# Replacements in a minibinder against a Fur family peroxide regulator

A tyrosine projecting from a helix marked the binding site on the target, a Fur family transcriptional regulator of the peroxide stress response from Alicyclobacillus. All structures and effects here came from comparing computed models of the interface, not from measurement.

Target sequence: MAKTVNLTEPRRVILEVIRNATDHPTAADIMEKLAQEGNRFAYATVYNSLKYLTDHGLIQELNIGNGVTRYDGRLENHHHFICEQCGSISEIATPLPSDWLSQLESQTGFQIDKMNIHFTGLCSSCRQMYKRPN

Starting minibinder, 83 residues: PSAEEQIVAEFRALFDAMGFSREAAEKMIGYLKQPDGYLGFKRVVMEDLLKIDGSGSPAELEEFAFDLYRRLKRRYLERLRAQ

The two are predicted to dock like this:
């Protein structure tokens, strides 16, 4: 059963910022984007709106291990690459093999409703500047 | 205006839009100019935001302060280097 959603103006504006974002913004990024658009929302308003939107499934949190939460307006299955050196986040456009998920469900008996894979390593720019030790 | 004056004005407008007091904003800008101002910056953010009901946990505020400092410090240094 879908929960009733009450989109106050701050919630609606913040949701739109996140849905239009291509960079998986943090709370600080969101506040900067809001300010650039002429909005004057204090931290508490933005924080509470993000919690509401996350709790109601309108956005999702990305916790990528660098201690800073990011937000994503895309709710469908998708995968990300995180550069360990510069912290950049890229979306993976290459699809996973289509039969792999079906085989996993068959082997386990699970119903898998969502899959998010986070890859880590060095992005192309950092790879050019750095060579991994052996 | 100089590159420094431009970025400082941008920071003032940003902190005002975020709801920081004028006093807090000027202290935060001062810490951004210092070589090692993070702890002072964090303290001001935490003190000003903890006054606001519903601002989340201290840990979440520290995460916000760290991210905000890191982003603005990088922008400040990059703006000055581009001179």
């Amino acid at each position: 059963m879908a929960k009733t959603v009450n989109l106050t103006e701050p919630r609606r504006v913040i949701l739109e910022v996140i849905r239009n974002a291509t960079d998986h913004p943090t709370a600080a990024d969101i506040m900067e984007k809001l300010a650039q658009e002429g909005n004057r929302f204090a931290y508490a308003t933005v924080y509470n709106s993000l919690k509401y939107l996350t709790d109601h499934g309108l956005i999702q949190e990305l916790n990528i291990g660098n201690g800073v939460t990011r937000y994503d307006g895309r709710l469908e299955n998708h995968h990300h690459f995180i550069c360990e050196q510069c912290g950049s986040i890229s979306e993976i456009a290459t699809p996973l093999p289509s039969d792999w998920l079906s085989q996993l469900e068959s082997q386990t008996g699970f119903q898998i409703d969502k899959m998010n894979i986070h890859f880590t390593g060095l992005c192309s720019s950092c790879r050019q500047m750095y060579k991994r030790p052996n | 205006p100089s590159a420094e004056e431009q970025i400082v004005a941008e920071f003032r407008a940003l902190f005002d839009a975020m709801g920081f007091s004028r006093e807090a904003a000027e202290k935060m800008i001062g810490y951004l100019k210092q070589p090692d101002g993070y702890l002072g910056f964090k303290r001001v953010v935490m003190e000003d935001l903890l006054k606001i009901d519903g601002s989340g946990s201290p840990a979440e505020l520290e995460e916000f302060a760290f991210d905000l400092y890191r982003r603005l410090k990088r922008r400040y240094l990059e703006r000055l280097r581009a001179q």

That tyrosine, target Tyr43, lay against binder Leu49, Ser55, Leu61 and Phe64. The binder's fourth helix supplied much of the interface, while its first helix met target Met31, Glu32, Ala35 and Arg40. Each mutant was built on and compared with the template, meaning the best design so far.

## D53W

Binder Asp53, in a loop, only grazed target Ala44. Its replacement with tryptophan gave a large predicted loss. The model could not place the mutant reliably, so no contacts explained the result, though the bulky ring may not have fitted beside the target helix.

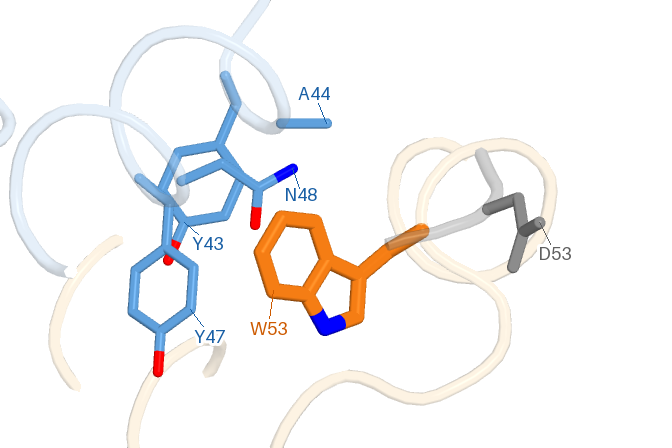
D53W near target Tyr43, Ala44, Tyr47 and Asn48, with the old side chain gray, the new one orange and target residues blue. Here and below, any dashes link polar atoms that lie close in one sampled model; some don't hold up in repeat predictions, and the text doesn't count them.

## F64V

Binder Phe64, on the fourth helix, rested against target Ala27, Ala28, Met31 and Tyr43. With valine there, predicted affinity was far lower, and no dependable complex emerged. Valine is also hydrophobic, but was probably too short to cover this nonpolar patch.

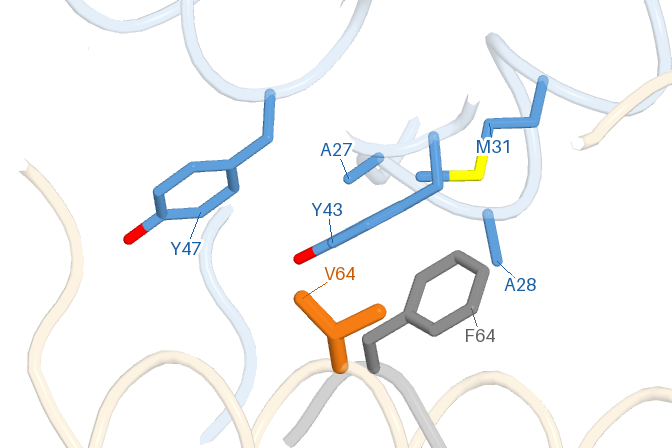
F64V beside target Ala27, Ala28, Met31 and Tyr43.

## A17I/L49V/F64H

Binder Ala17 touched target Ala35, binder Leu49 met target Tyr43, and binder Phe64 covered the nonpolar patch. By the model, this mutant was much less likely to bind, and its position was uncertain. The more polar histidine was a plausible cause, but its effect could not be separated from the others.

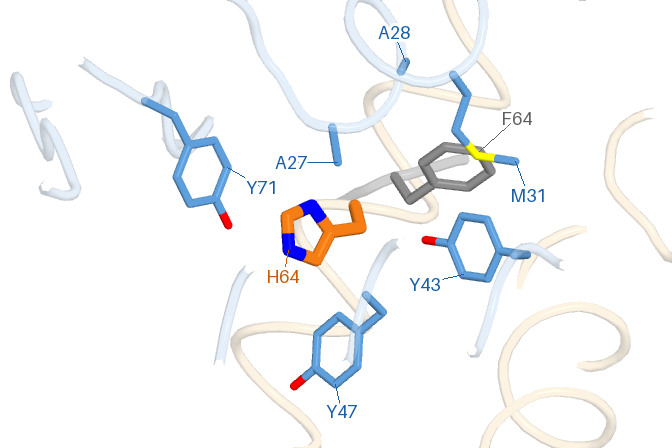
F64H among target Ala27, Ala28, Met31 and Tyr43.

## L14Y/L49I/L68F

Binder Leu14, Leu49 and Leu68 lay against target Glu32, Tyr43 and Ala28, respectively. Together, the replacements were expected to hurt.

Binder Tyr14 hydrogen-bonded to target Glu32 and binder Ile49 stayed on target Tyr43, but binder Phe68 hardly reached target Ala28. Binder Ala17, Gly54 and Ser55 also lost contacts. The larger rings may have shifted the binder enough to outweigh the new bond.

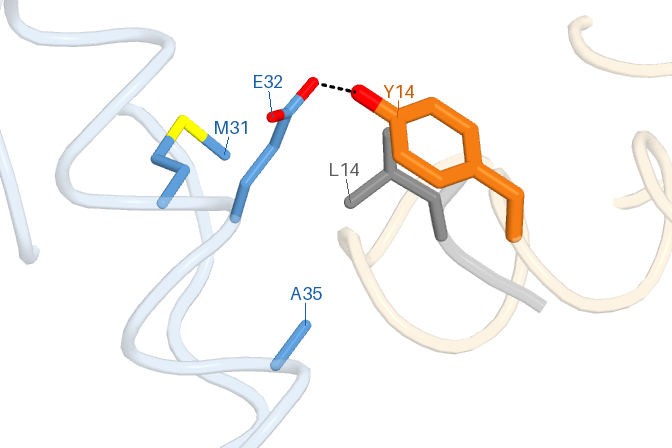
L14Y next to target Met31, Glu32 and Ala35.

## G56L

Binder Gly56, in the loop before the fourth helix, brushed target Tyr47. Leucine left predicted affinity about the same and was not kept. It settled against target Tyr43, Ala44 and Tyr47, but binder Gly54 lost its backbone hydrogen bond to target Asn48, and binder Ser55 its packing against target Tyr43. These changes may have cancelled out.

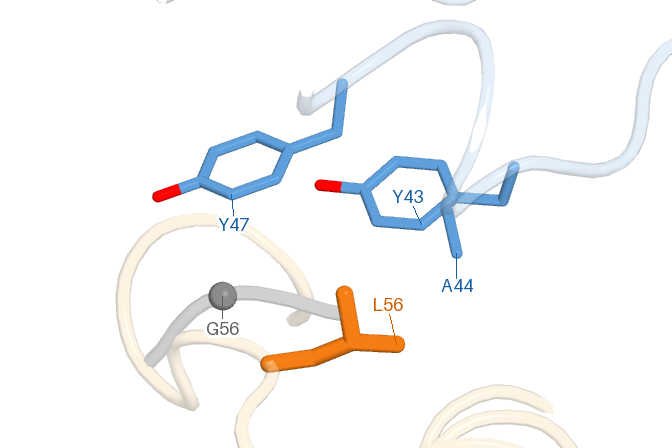
G56L with target Tyr43, Ala44 and Tyr47.

## D16Q

Binder Asp16, on the first helix, formed a salt bridge with target Arg40. Glutamine was expected neither to help nor to hurt. It scarcely met the arginine, which suggested that the bridge was worth little, as is common for charge pairs exposed to water.

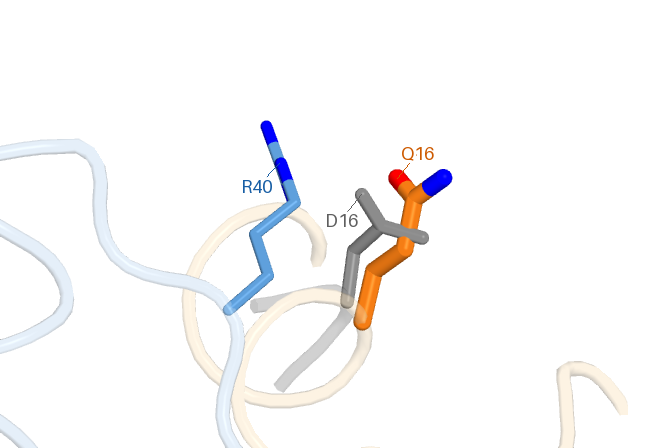
D16Q beside target Arg40.

## G19V

Binder Gly19, in the loop after the first helix, had no lasting contact with the target. Valine brought a predicted gain, and this mutant became the template.

The new side chain lay across target Arg40, Phe41 and Ala42. Binder Ala17 gained a backbone-to-backbone hydrogen bond with target Phe41, and binder Met18 reached target Glu32. Valine probably both buried surface on the target loop and steadied a backbone that glycine had left flexible.

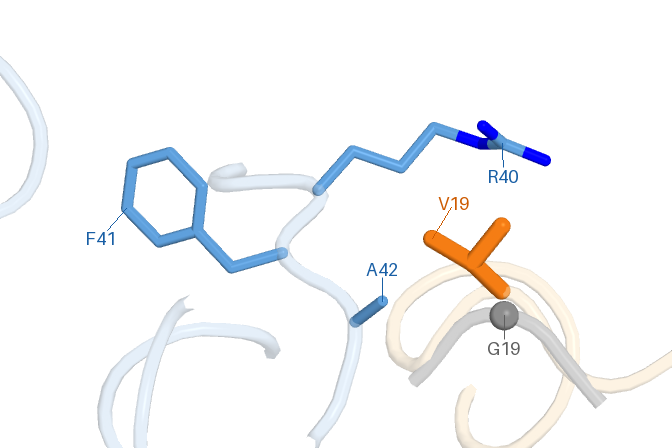
G19V alongside target Arg40, Phe41 and Ala42.

## G54P/S55K/R71K

The backbone of binder Gly54 hydrogen-bonded to target Asn48, and binder Ser55 skimmed target Tyr43, Ala44 and Tyr47. Binder Arg71 formed salt bridges with target Asp29 and Glu32. The mutant was about as likely to bind as the template, by the model, and was set aside.

Binder Pro54 and Lys55 made no persistent contacts, while Lys71 paired with target Asp29 and hydrogen-bonded to target Thr26. That bond, and new packing of binder Asp53 against target Ala44, may have offset the losses.

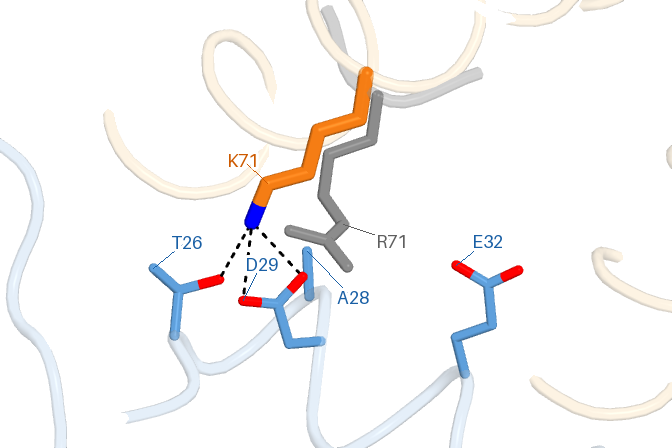
R71K near target Thr26, Asp29 and Glu32.

## M46I/G56L/S57P

Binder Met46 and Ser57 had no stable target partners, and Gly56 lightly touched target Tyr47. Predicted affinity was higher, and all three replacements joined G19V in the template.

Binder Leu56 covered target Tyr43, Ala44 and Tyr47, and binder Pro57 also leaned on that last ring, while Ile46 stayed off the interface. Hydrogen bonds to target Asn48 and Tyr47 were lost. Since G56L alone had been neutral on the earlier template, proline may have stiffened the loop around the leucine, but no mutant isolated its share.

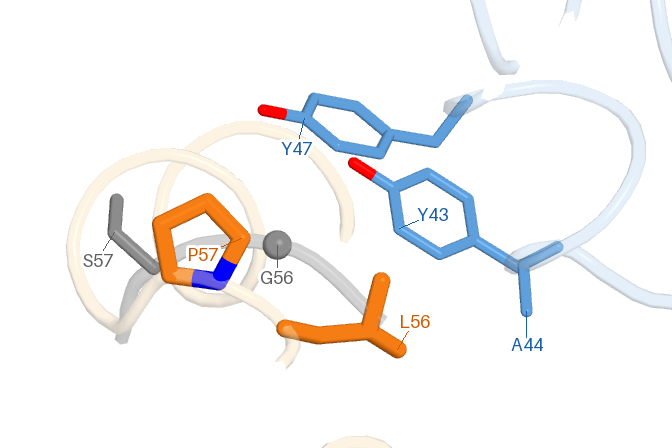
G56L/S57P beside target Tyr43, Ala44 and Tyr47.

## V19Q

Binder Val19 rested on target Arg40, Phe41 and Ala42. Glutamine made little predicted difference, so valine stayed. The new side chain still reached target Arg40 and Ala42, suggesting that covering this loop mattered more than being strictly hydrophobic.

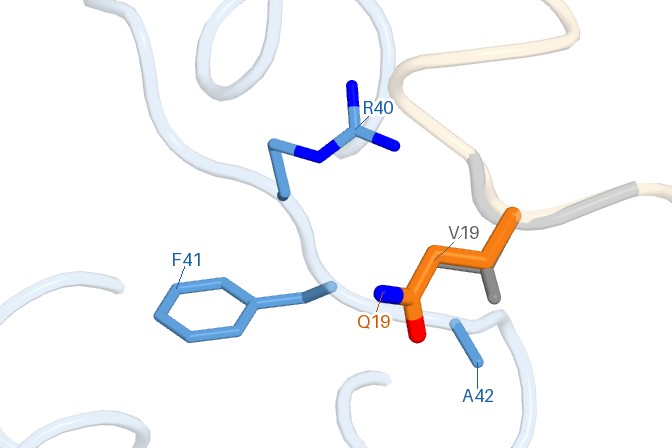
V19Q with target Arg40, Phe41 and Ala42.

## F64R

Binder Phe64 still sat on target Ala27, Ala28, Met31 and Tyr43. Arginine was expected to hurt badly, and the model found no convincing arrangement of the chains. Burying a charge on this nonpolar patch was probably too costly.

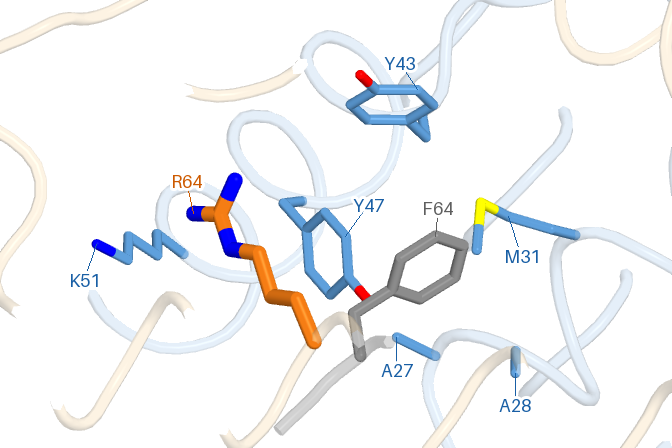
F64R among target Ala27, Ala28, Met31 and Tyr43.

## D16V/P57V/D67N

Binder Asp16 held target Arg40 through a salt bridge and a backbone hydrogen bond, and binder Pro57 lay on target Tyr47. Binder Asp67 hydrogen-bonded to target Thr26 and touched target Val68. The replacements produced a large predicted loss.

Binder Val16 kept the backbone bond, but Val57 and its neighbor Leu56 came off target Tyr47. Binder Asn67 retained only packing against target Thr26, and binder Ala17 and Val19 lost their hold on target Phe41. With several regions loosened, no single replacement could be blamed.

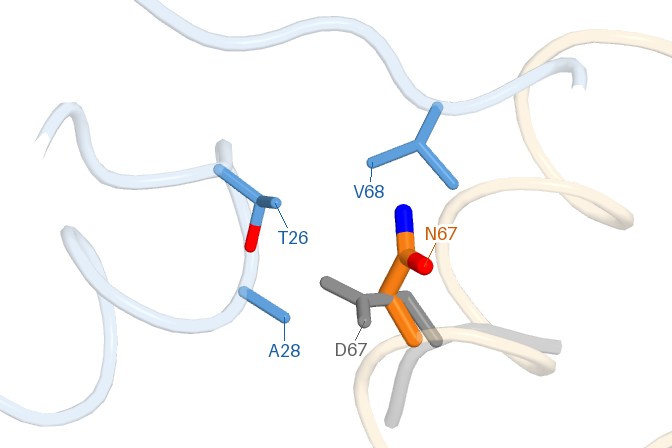
D67N near target Thr26, Ala28 and Val68.

## R71K

Binder Arg71 hydrogen-bonded to target Thr26 and paired with target Asp29, close to the like charge of target Arg70. Predicted affinity was essentially unchanged with lysine, which was not adopted. It preserved the favorable contacts, so either positive side chain appeared adequate.

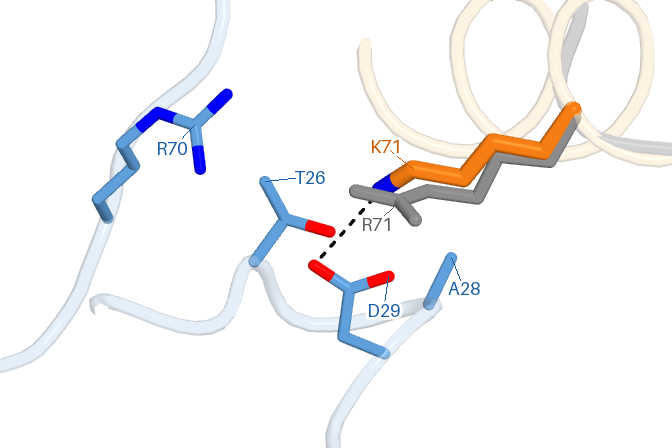
R71K with target Thr26, Asp29 and Arg70.

## D16Q

In this template, binder Asp16 met target Arg40 through a backbone hydrogen bond as well as the salt bridge. Glutamine gave neither a predicted gain nor a loss. The backbone bond survived without the bridge, again implying that the charge was dispensable.

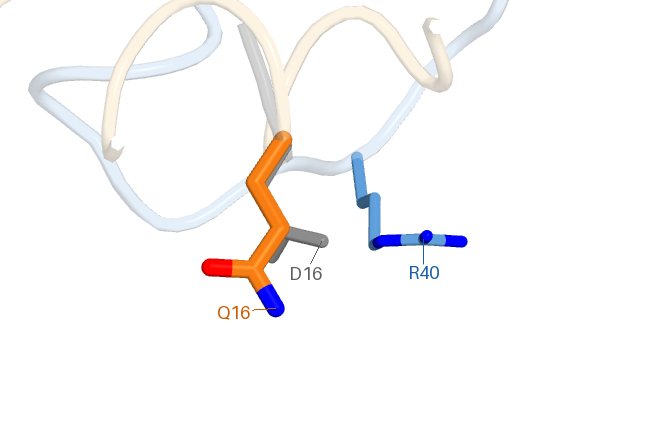
D16Q next to target Arg40.

## L14N/D53K/R75N

Binder Leu14 pressed against target Glu32, which also formed a salt bridge with binder Arg75. Binder Asp53 touched target Ala44. Predicted affinity was much lower for this mutant.

Binder Asn14 merely grazed target Ala35, while binder Lys53 and Asn75 had no regular partners. Losing the original contacts around target Glu32 may have mattered, but so may replacing binder Asp53, given the D53W result.

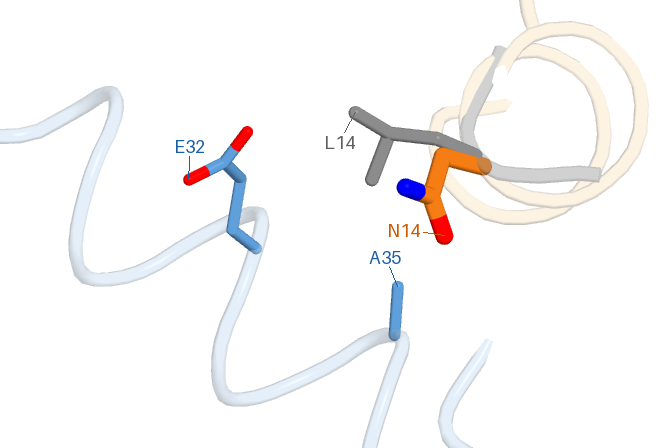
L14N beside target Glu32 and Ala35.

## L61R

Binder Leu61, on the fourth helix, lay against target Tyr43. By the model, arginine left binding about equally likely, and leucine was retained. Arginine made only glancing contact with the ring, but binder Ile52 reached target Ala42 and binder Glu60 gained a backbone hydrogen bond to target Tyr43, perhaps in compensation.

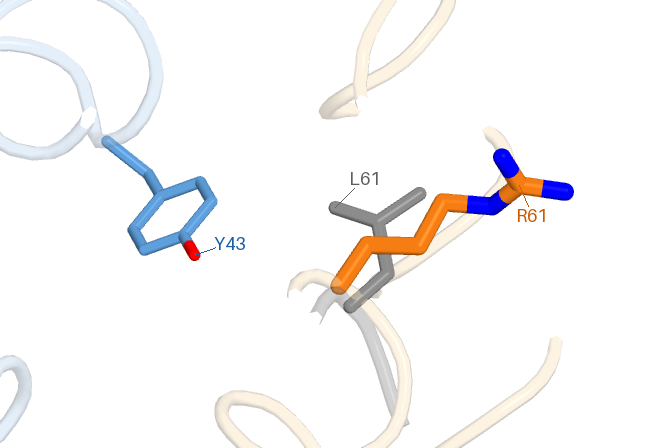
L61R near target Tyr43.

## G19V/M46I/G56L/S57P

The best design overall carried these four replacements. Its predicted affinity was far higher than that of the start, and its interface was modelled with confidence.

Final sequence: PSAEEQIVAEFRALFDAMVFSREAAEKMIGYLKQPDGYLGFKRVVIEDLLKIDGSLPPAELEEFAFDLYRRLKRRYLERLRAQ

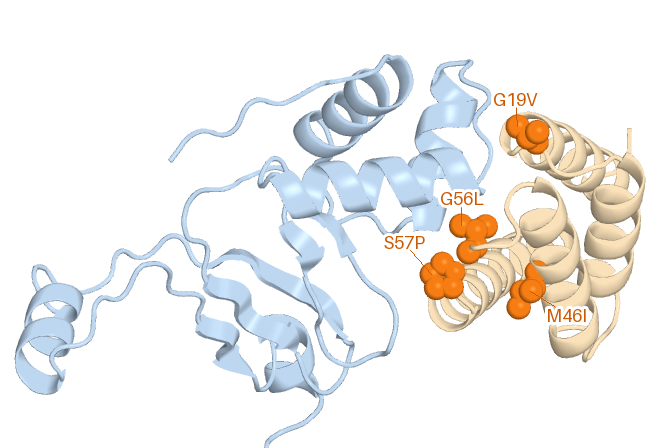
The whole final complex, with the target pale blue, the binder pale orange and the side chains of G19V/M46I/G56L/S57P as orange spheres.

The predictions favored phenylalanine at binder position 64, covering target Ala27, Ala28, Met31 and Tyr43. They also favored loops that lay against the target: valine or glutamine at binder position 19 for the loop from target Arg40 to Ala42, and binder Leu56 with Pro57, introduced alongside Ile46, for target Tyr43 and Tyr47.

Binder Leu14, Asp67 and Arg75 appeared worth keeping, although that evidence came only from combined replacements. Elsewhere on the binder, position 71 accepted arginine or lysine, position 16 aspartate or glutamine, and position 61 leucine or arginine. The predictions argued against a small or charged residue at binder position 64, tryptophan at 53 and, less certainly, larger aromatic rings at 14 and 68.